The target is the urease accessory protein UreE from Lichenihabitans.

Target sequence, possibly a single domain: MQRATSIVRRAAVRRDRVTDRVTLDHERRHCRRIVLTSDGGADYLVDLEKASVLEEGDALKLDGGDLVLVVAAAQALLEIRAENPLRLLRVAWHIGNRHTPAEITAEAIYLEDDHVLAEMVRGLGASAATVMRPFRPERGAYHGSGGHGHSHTHDGWDEPSDTSGAA

Starting nanobody, numbered sequentially along its chain: EVQLAESGGGLVEPGGSLRLSCAASGRIFSILYMGWGRQAPGKQRELVATIRGSGSTYYVDSVKGRFTISRDNAKNTVYLQMNSLKPEDTAVYYCNAFYRDLGGPAEFSWGQGTQVTVSS

Co-folded model of the target and the binder:
Amino acid sequence: MQRATSIVRRAAVRRDRVTDRVTLDHERRHCRRIVLTSDGGADYLVDLEKASVLEEGDALKLDGGDLVLVVAAAQALLEIRAENPLRLLRVAWHIGNRHTPAEITAEAIYLEDDHVLAEMVRGLGASAATVMRPFRPERGAYHGSGGHGHSHTHDGWDEPSDTSGAA
Amino acid sequence: EVQLAESGGGLVEPGGSLRLSCAASGRIFSILYMGWGRQAPGKQRELVATIRGSGSTYYVDSVKGRFTISRDNAKNTVYLQMNSLKPEDTAVYYCNAFYRDLGGPAEFSWGQGTQVTVSS
């Protein structure tokens, strides 16, 4: 079983080094230590120093230097549309306040399929319909990747920043 | 770009058999693997079986012992022998290939699909 201990982010992926690919839904793209079965039917031990989010186009780096490409699986999502751009912007703001992962485009917002979220969105005057597509949610300001650690001393006036969001 | 041509789908009674084939054509330098996925109505496409250049095979648990993947290297063709078919096997079956053309990066392609219907 080949082992992967690091992630190569999309911009640095050398496509000529890619020898396999793994198709994962959003939930399975958050991992630290797991065995993944690739599209080519091989098992890889992912063994990262810390829990990380794998994004579409990233690659797992194998000990031999070959790369396994991460592909976002189609999954059930709510597709949210509104009659005008301002309404869609307001829906996006409400979704952000709930800290719900969302993929935002000029025409639509996509969330993981959830009945309660569908009712909320309809209550804000937007439409919600289920679609099957890849999910590529926005990273929030508080959900940093890359793991920049910042230590702060706080003097009782100001709370330190969120430790998971220090970038 | 590689073209994948599936054939062999059809309507069959439960317990019956079908043999799917898929020929890969185009500018192919090497094939890393070929295989089959399937998509039932309202469900995600799932991996069914894969055969690597080494001859190593993979099967999803629900088809183990019933399906056999094989290949003809001279023809760049993969076959899926499907025995003891169940209504749950009803789906569009898609061939896939992970391949390199003339020294370029590896590419992945799906075929157009062939319908398999298992019904009494």
């Amino acid at each position: 079983m080949q082992r992967a201990t690091s992630i190569v982010r999309r911009a640095a992926v050398r496509r000529d080094r890619v020898t396999d690919r793994v198709t994962l839904d959003h939930e399975r793209r958050h991992c630290r230590r797991i065995v993944l079965t690739s599209d080519g039917g091989a098992d890889y031990l992912v063994d990262l120093e810390k829990a990380s989010v794998l994004e579409e186009g990233d690659a797992l780096k194998l000990d031999g230097g070959d790369l396994v490409l991460v592909v976002a699986a189609a999954q059930a999502l709510l597709e949210i549309r509104a009659e005008n751009p301002l309404r869609l912007l307001r829906v996006a703001w409400h979704i952000g306040n709930r800290h719900t992962p969302a993929e935002i485009t000029a025409e639509a917002i996509y969330l993981e399929d959830d009945h309660v979220l569908a009712e909320m969105v309809r209550g804000l005057g937007a439409s919600a319909a289920t679609v099957m597509r890849p999910f590529r949610p926005e990273r929030g300001a508080y959900h940093g990747s890359g793991g920049h650690g910042h230590s702060h001393t706080h003097d009782g006036w100001d709370e330190p920043s969120d430790t998971s969001g220090a970038a | 770009e590689v073209q994948l041509a599936e054939s062999g789908g059809g309507l069959v009674e439960p317990g019956g058999s079908l043999r799917l084939s898929c020929a890969a054509s185009g500018r192919i330098f090497s094939i890393l693997y070929m295989g089959w996925g399937r998509q039932a109505p309202g469900k995600q496409r799932e991996l069914v079986a894969t055969i690597r250049g080494s001859g190593s095979t993979y099967y999803v648990d629900s088809v183990k012992g019933r399906f056999t993947i094989s290949r003809d290297n001279a023809k760049n063709t993969v076959y899926l022998q499907m025995n003891s078919l169940k209504p749950e096997d009803t789906a569009v079956y898609y061939c896939n290939a992970f391949y390199r053309d003339l020294g370029g990066p590896a590419e992945f392609s799906w075929g157009q699909g062939t319908q398999v219907t298992v019904s009494s």

Every structure and outcome here is a computer prediction, and none has been measured at the bench.

We begin with F98L and F108V, both in the nanobody's CDR3. Phe98 lies against the target's Val18, Thr19 and Asp20, while Phe108 rests on its Arg21. With both rings exchanged for smaller aliphatic groups, the modelled interface deteriorates sharply, and the mutant cannot be placed reliably on UreE. Lost packing is a plausible cause, but we cannot tell from this pair which mutation matters. The starting design remains the incumbent, our best so far and the basis for the next mutant.

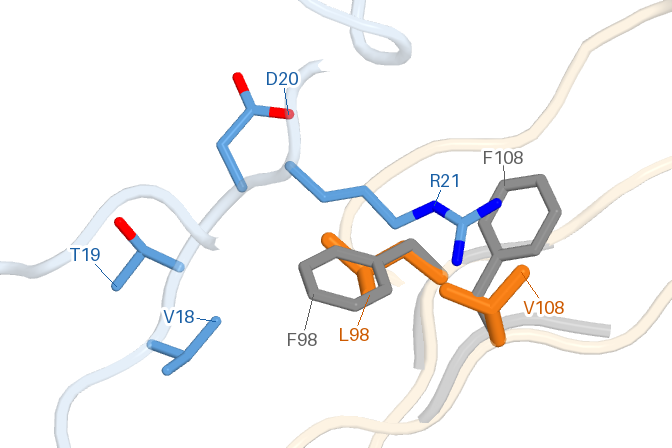
F98L and F108V are overlaid on the earlier pose, with old side chains gray, new ones orange, and target Val18, Thr19, Asp20 and Arg21 blue. Each close-up shows one of several predicted models, with close polar atoms joined by dashes; the text goes by what most predictions agree on, which may be fewer bonds.

Now take F98W alone, which puts a larger ring where Phe98 meets the target's Val18 to Asp20. Again the modelled interface deteriorates badly. We have no trustworthy structure to read contacts from, but tryptophan may simply be too bulky for this spot.

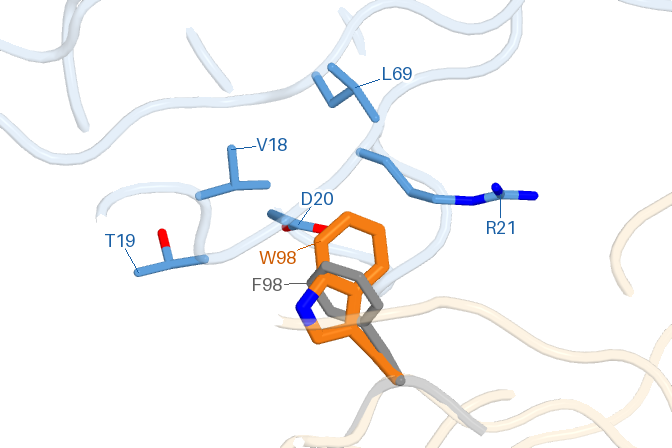
F98W is overlaid on the earlier pose, beside target Val18 to Arg21 and Leu69.

The next mutant combines F98Q with T50N in CDR2. Phe98 has the packing we just saw, and Thr50 hydrogen-bonds to the backbone of the target's Asp39 while touching its Gly40. The result is a large deterioration, leaving the modelled interface ill defined. Glutamine may be too polar to replace the ring, or asparagine may miss threonine's backbone bond; the two possibilities are entangled.

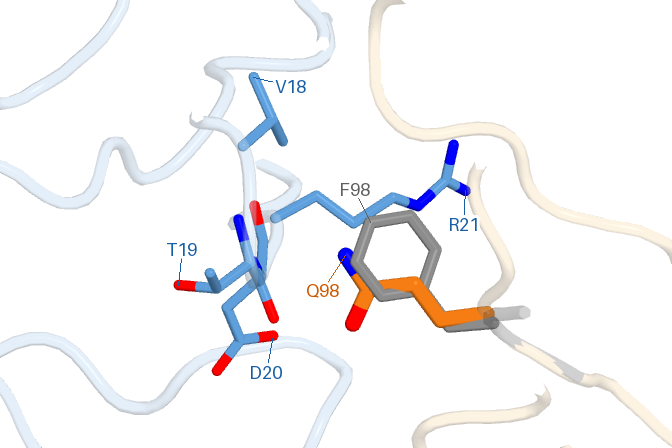
F98Q is shown on the earlier pose, with target Val18, Thr19, Asp20 and Arg21.

Consider Y33S in CDR1 together with R52M in CDR2. Tyr33 hydrogen-bonds to the target's Asp20 and covers its Asp39 and Gly40. Arg52 forms a salt bridge with that same Asp20 and leans on Gly40, and both binder residues hydrogen-bond to the glycine's backbone. The modelled interface deteriorates severely, and no convincing arrangement emerges. Serine lacks the ring's reach and methionine lacks the charge, so either could undo the hold on this acidic patch.

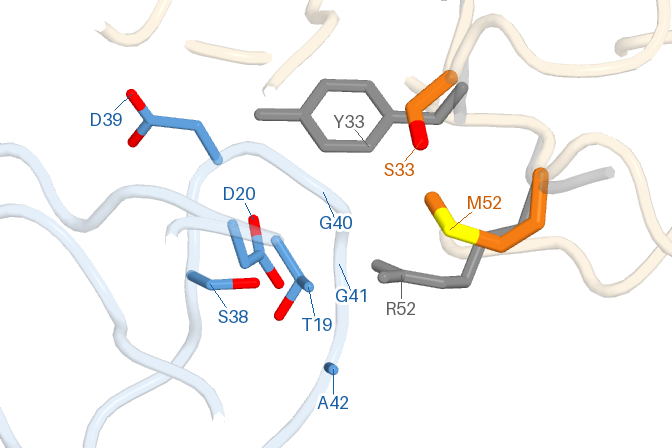
R52M and Y33S are superimposed on the earlier pose, near target Asp20, Asp39 and Gly40.

What about Y33S by itself? Arg52 stays, and only the tyrosine spanning the target's Asp20, Asp39 and Gly40 changes. That is enough for the modelled interface to deteriorate greatly, again without a dependable placement. A hydroxyl on a short side chain apparently cannot stand in for tyrosine. Notice that this leaves the effect of R52M unknown.

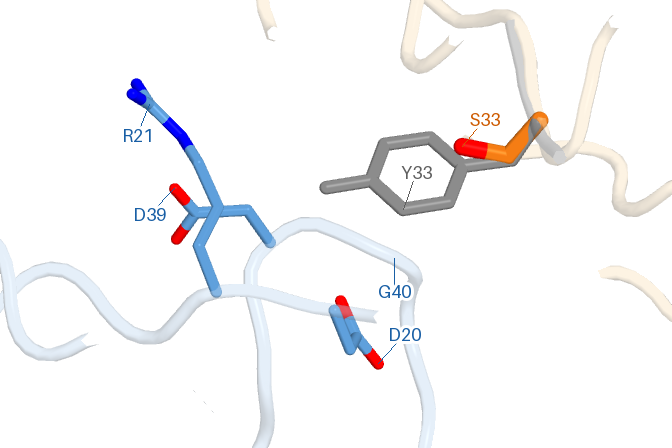
Y33S is drawn on the earlier pose, with target Asp20, Arg21, Asp39 and Gly40.

With Y33H, the tyrosine over the target's Asp39 and Gly40 gives way to another aromatic residue capable of hydrogen bonding. Here too we see a steep deterioration of the modelled interface, and the new contacts are uncertain. Histidine is smaller and more polar, so the likely lesson is that this target loop favors a broad ring against it.

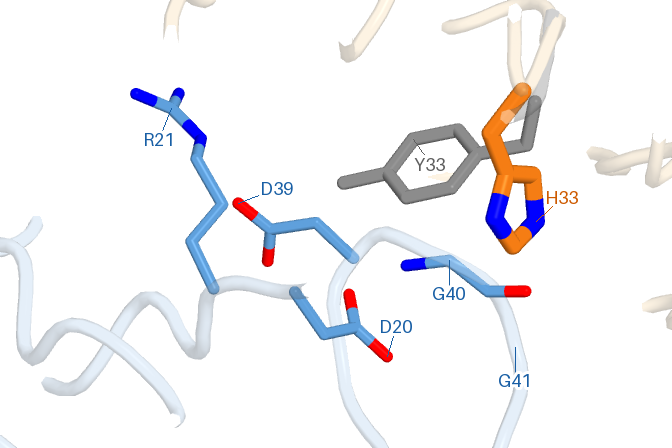
Y33H is overlaid on the earlier pose, near target Asp20, Arg21 and Asp39 to Gly41.

We move to CDR2 for Y58R, where Tyr58 sits against the target's Thr37 and Gly41. The modelled interface improves, and this mutant becomes the incumbent. Arg58 still touches Gly41, but also hydrogen-bonds to its backbone and makes a salt bridge with the target's Asp43. Elsewhere, the binder's Tyr33 gives up its hydrogen bond to target Asp20. Reaching a nearby carboxylate with a long, positive side chain seems to outweigh that loss.

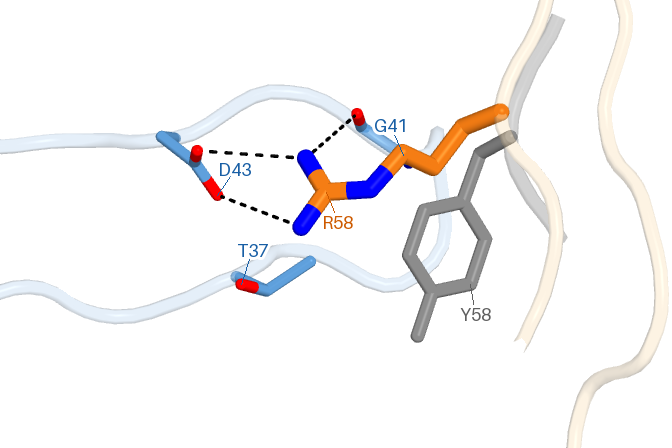
Y58R is shown with target Thr37, Gly41 and Asp43.

Carrying Arg58 forward, we come to R100V and P105E in CDR3. In the incumbent, Arg100 hydrogen-bonds to the target backbone at Asp16 and Val18, and Pro105 rests against the target's Arg15. This time the modelled interface deteriorates. Val100 makes no consistent contact, and Glu105 touches Arg15 without forming the salt bridge you might expect. The binder's Ala106 gains packing against target Val18, while its framework Gln44 loses a hydrogen bond to the backbone of target Ala74. Losing arginine's backbone bonds is a reasonable explanation, though glutamate may share the blame.

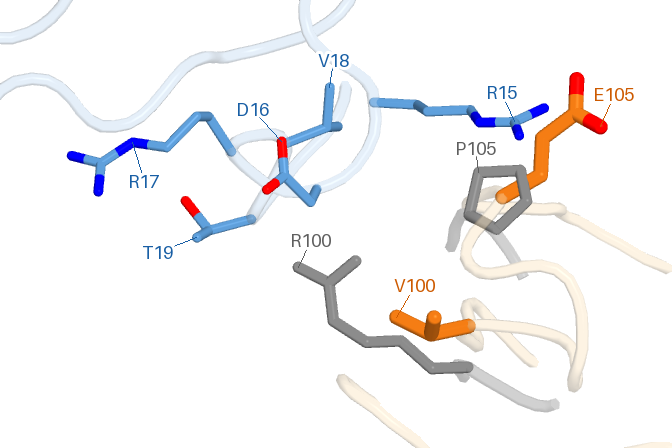
R100V and P105E appear beside the target stretch from Arg15 to Thr19.

Next is L32S in CDR1, at a leucine that contacts the target's Thr19 in the incumbent. The modelled interface deteriorates dramatically, and the nanobody's position becomes uncertain. That modest contact hardly explains so large an effect; perhaps leucine also helps hold CDR1, and its neighbor Tyr33, in shape.

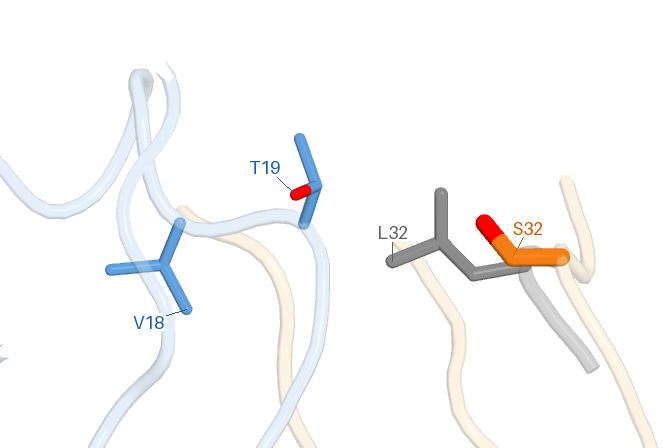
L32S is shown next to target Val18 and Thr19.

A106D puts a carboxylate in CDR3, where Ala106 only grazes the target's Arg15 and Val18. A major deterioration of the modelled interface follows, with no reliable view of the aspartate's contacts. A nearby arginine does not guarantee a salt bridge. There may be too little room here, or too high a cost to burying a charge beside valine.

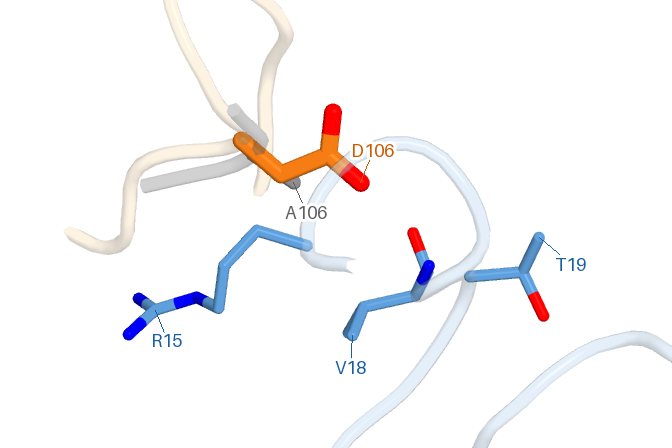
A106D is placed on the earlier pose, with target Arg15, Val18 and Thr19.

Now Y33S returns, paired with R100P. Tyr33 covers the target's Asp39 and Gly40 and bonds to the latter's backbone, while Arg100 bonds to the target backbone at Asp16 and Val18. The modelled interface deteriorates heavily and has no clear geometry. Proline cannot donate those hydrogen bonds and may distort CDR3, but Y33S was already very damaging alone, so we cannot assign proline a share.

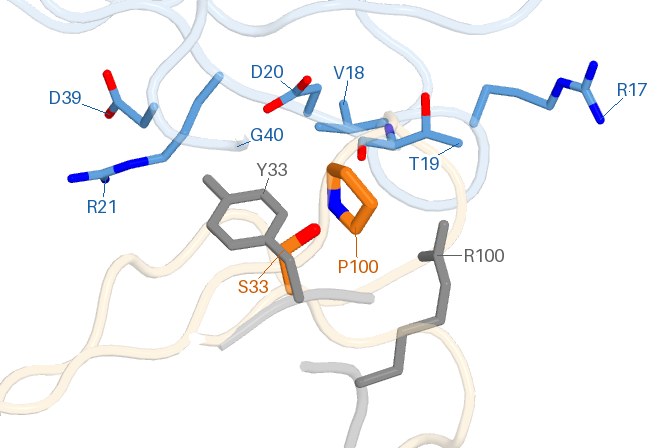
R100P and Y33S are overlaid on the earlier pose, near target Arg17 to Arg21, Asp39 and Gly40.

The following mutant carries R58Y and R100K. One mutation restores tyrosine where Arg58 engages the target's Gly41 and Asp43; the other keeps a positive charge where Arg100 meets the target's Asp16 and Val18. Together they make the modelled interface deteriorate. Tyr58 settles back against target Thr37 and Gly41 without the salt bridge, Lys100 merely brushes Asp16, and the binder's Phe98 loses contact with target Arg21. Reversing the earlier gain could account for the outcome, although lysine also fails to reproduce arginine's backbone bonds.

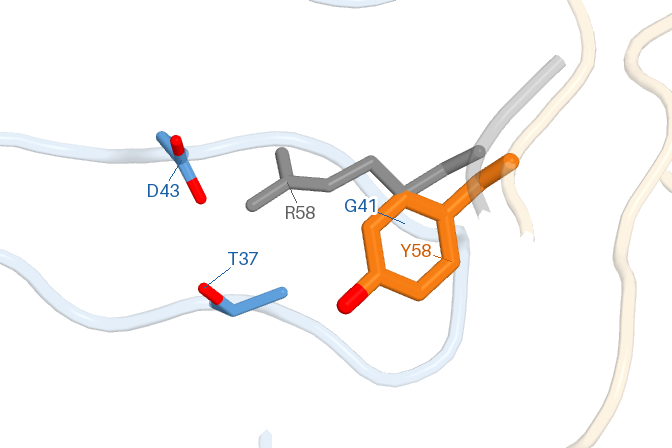
R58Y is drawn with target Thr37, Gly41 and Asp43.

Let us turn to R52L and F108L. Arg52 pairs with the target's Asp20 and bonds to the backbone of its Gly40, while Phe108 lies against its Arg21. The modelled interface deteriorates drastically, leaving no credible placement. Leucine can supply neither arginine's polar interactions nor phenylalanine's flat face, and either loss could be responsible.

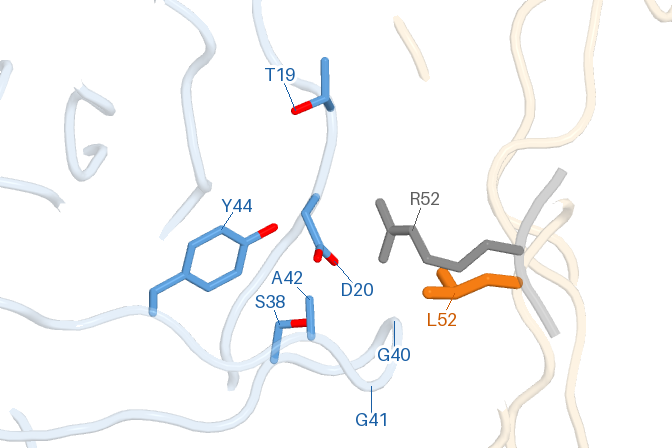
R52L is shown among target Thr19, Asp20, Ser38 and Gly40.

R58K exchanges one positive residue for another, at the arginine that bonds to the backbone of target Gly41 and pairs with target Asp43. The modelled interface deteriorates here as well. Lys58 touches Gly41 but makes neither polar interaction. The binder's Arg52 gains packing against target Gly40, and its Gln44 loses the bond to target Ala74. Charge alone thus seems insufficient: arginine's longer reach and forked guanidinium group probably let it serve backbone and carboxylate at once.

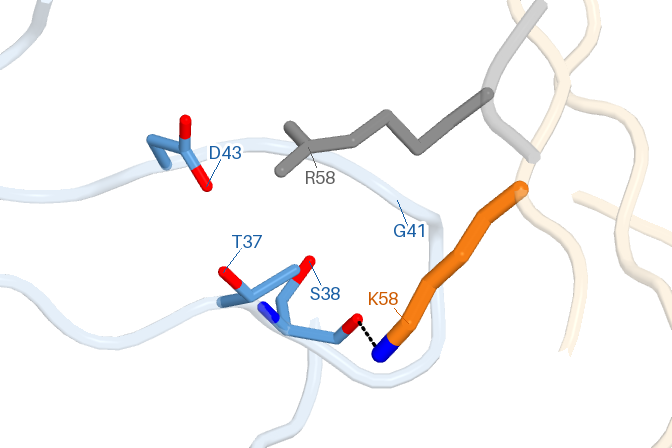
R58K appears with target Thr37, Ser38, Gly41 and Asp43.

Back in CDR3, P105N replaces the proline resting against the target's Arg15. The modelled interface improves greatly, giving us a new incumbent. Asn105 keeps that contact and adds a hydrogen bond to the backbone of target Asp16. Next door, the binder's Ala106 now hydrogen-bonds to Arg15 through its own backbone and presses against target Val18, although binder Leu32 loses touch with target Thr19. Removing proline's constraint may let the loop settle closer, and since glutamate here made no bond to Asp16, the neutral amide probably matters too.

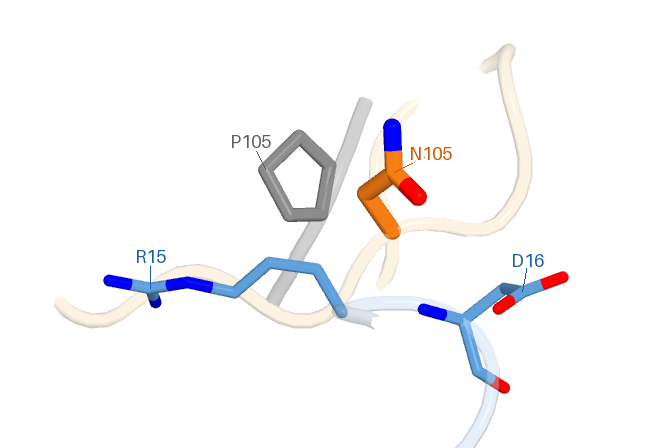
P105N is drawn beside target Arg15 and Asp16.

With Arg58 and Asn105 in place, E107D shortens a CDR3 glutamate that only skims the target's Arg15. The modelled interface is essentially unchanged, and the incumbent stands. Asp107 has no lasting contact with UreE, which suggests that the length of this peripheral acid matters little.

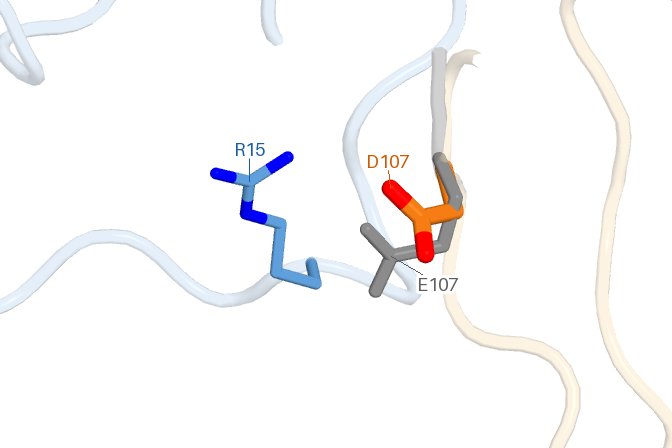
E107D is shown with target Arg15.

Now consider F29S in CDR1 together with F98L. Phe29 has no persistent target contact, whereas Phe98 lies against the target's Thr19, Asp20 and Arg21. This pair improves the modelled interface and is kept. Ser29 likewise stays off the target, Leu98 packs only against Asp20, and the binder's Leu32 regains its contact with Thr19. Those contacts do not clearly explain the gain, and neither mutation can be credited alone. Recall that F98L fared very badly alongside F108V: either the valine was the problem, or the other mutations now present make leucine acceptable.

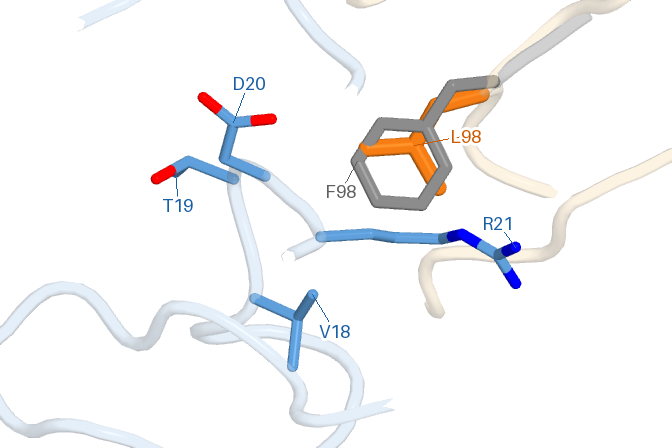
F98L is drawn with target Val18, Thr19, Asp20 and Arg21.

That mutant is the best design overall. It carries F29S, Y58R, F98L and P105N, and its interface is confidently predicted and much improved over the start.

Final nanobody: EVQLAESGGGLVEPGGSLRLSCAASGRISSILYMGWGRQAPGKQRELVATIRGSGSTRYVDSVKGRFTISRDNAKNTVYLQMNSLKPEDTAVYYCNALYRDLGGNAEFSWGQGTQVTVSS

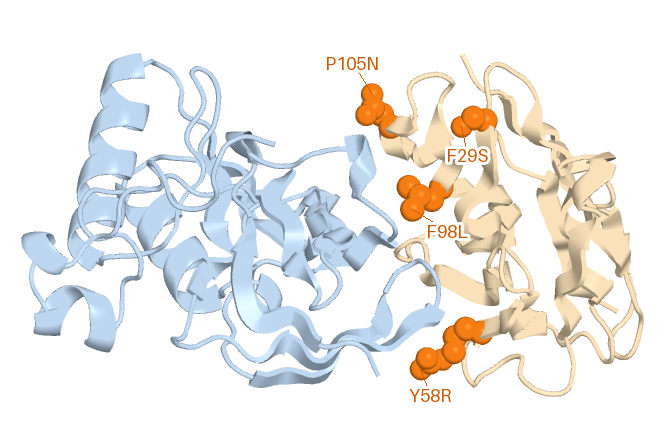
The whole final complex shows UreE in pale blue and the nanobody in pale orange, with the side chains changed by F29S, Y58R, F98L and P105N as orange spheres.

So what does UreE want from a binder? Around its Asp39 to Gly41 loop and the nearby acids, the predictions favor a broad ring and arginines: binder Tyr33 over the loop, Arg52 paired with target Asp20, and Arg58 paired with target Asp43. The binder's Thr50 and Leu47 also meet that loop, and its Gln44 reaches target Ala74 and Met132, though these three and Arg52 are never mutated alone.

Along the target's Arg15 to Arg21, the predictions favor side chains that hydrogen-bond to exposed backbone, namely binder Arg100 and Asn105, with a small Ala106 beside them. Nonpolar packing comes from binder Leu32, Phe108 and a leucine or phenylalanine at position 98. They argue against serine or histidine at binder position 33, serine at 32, tryptophan at 98 and aspartate at 106, and against assuming that lysine can do arginine's job.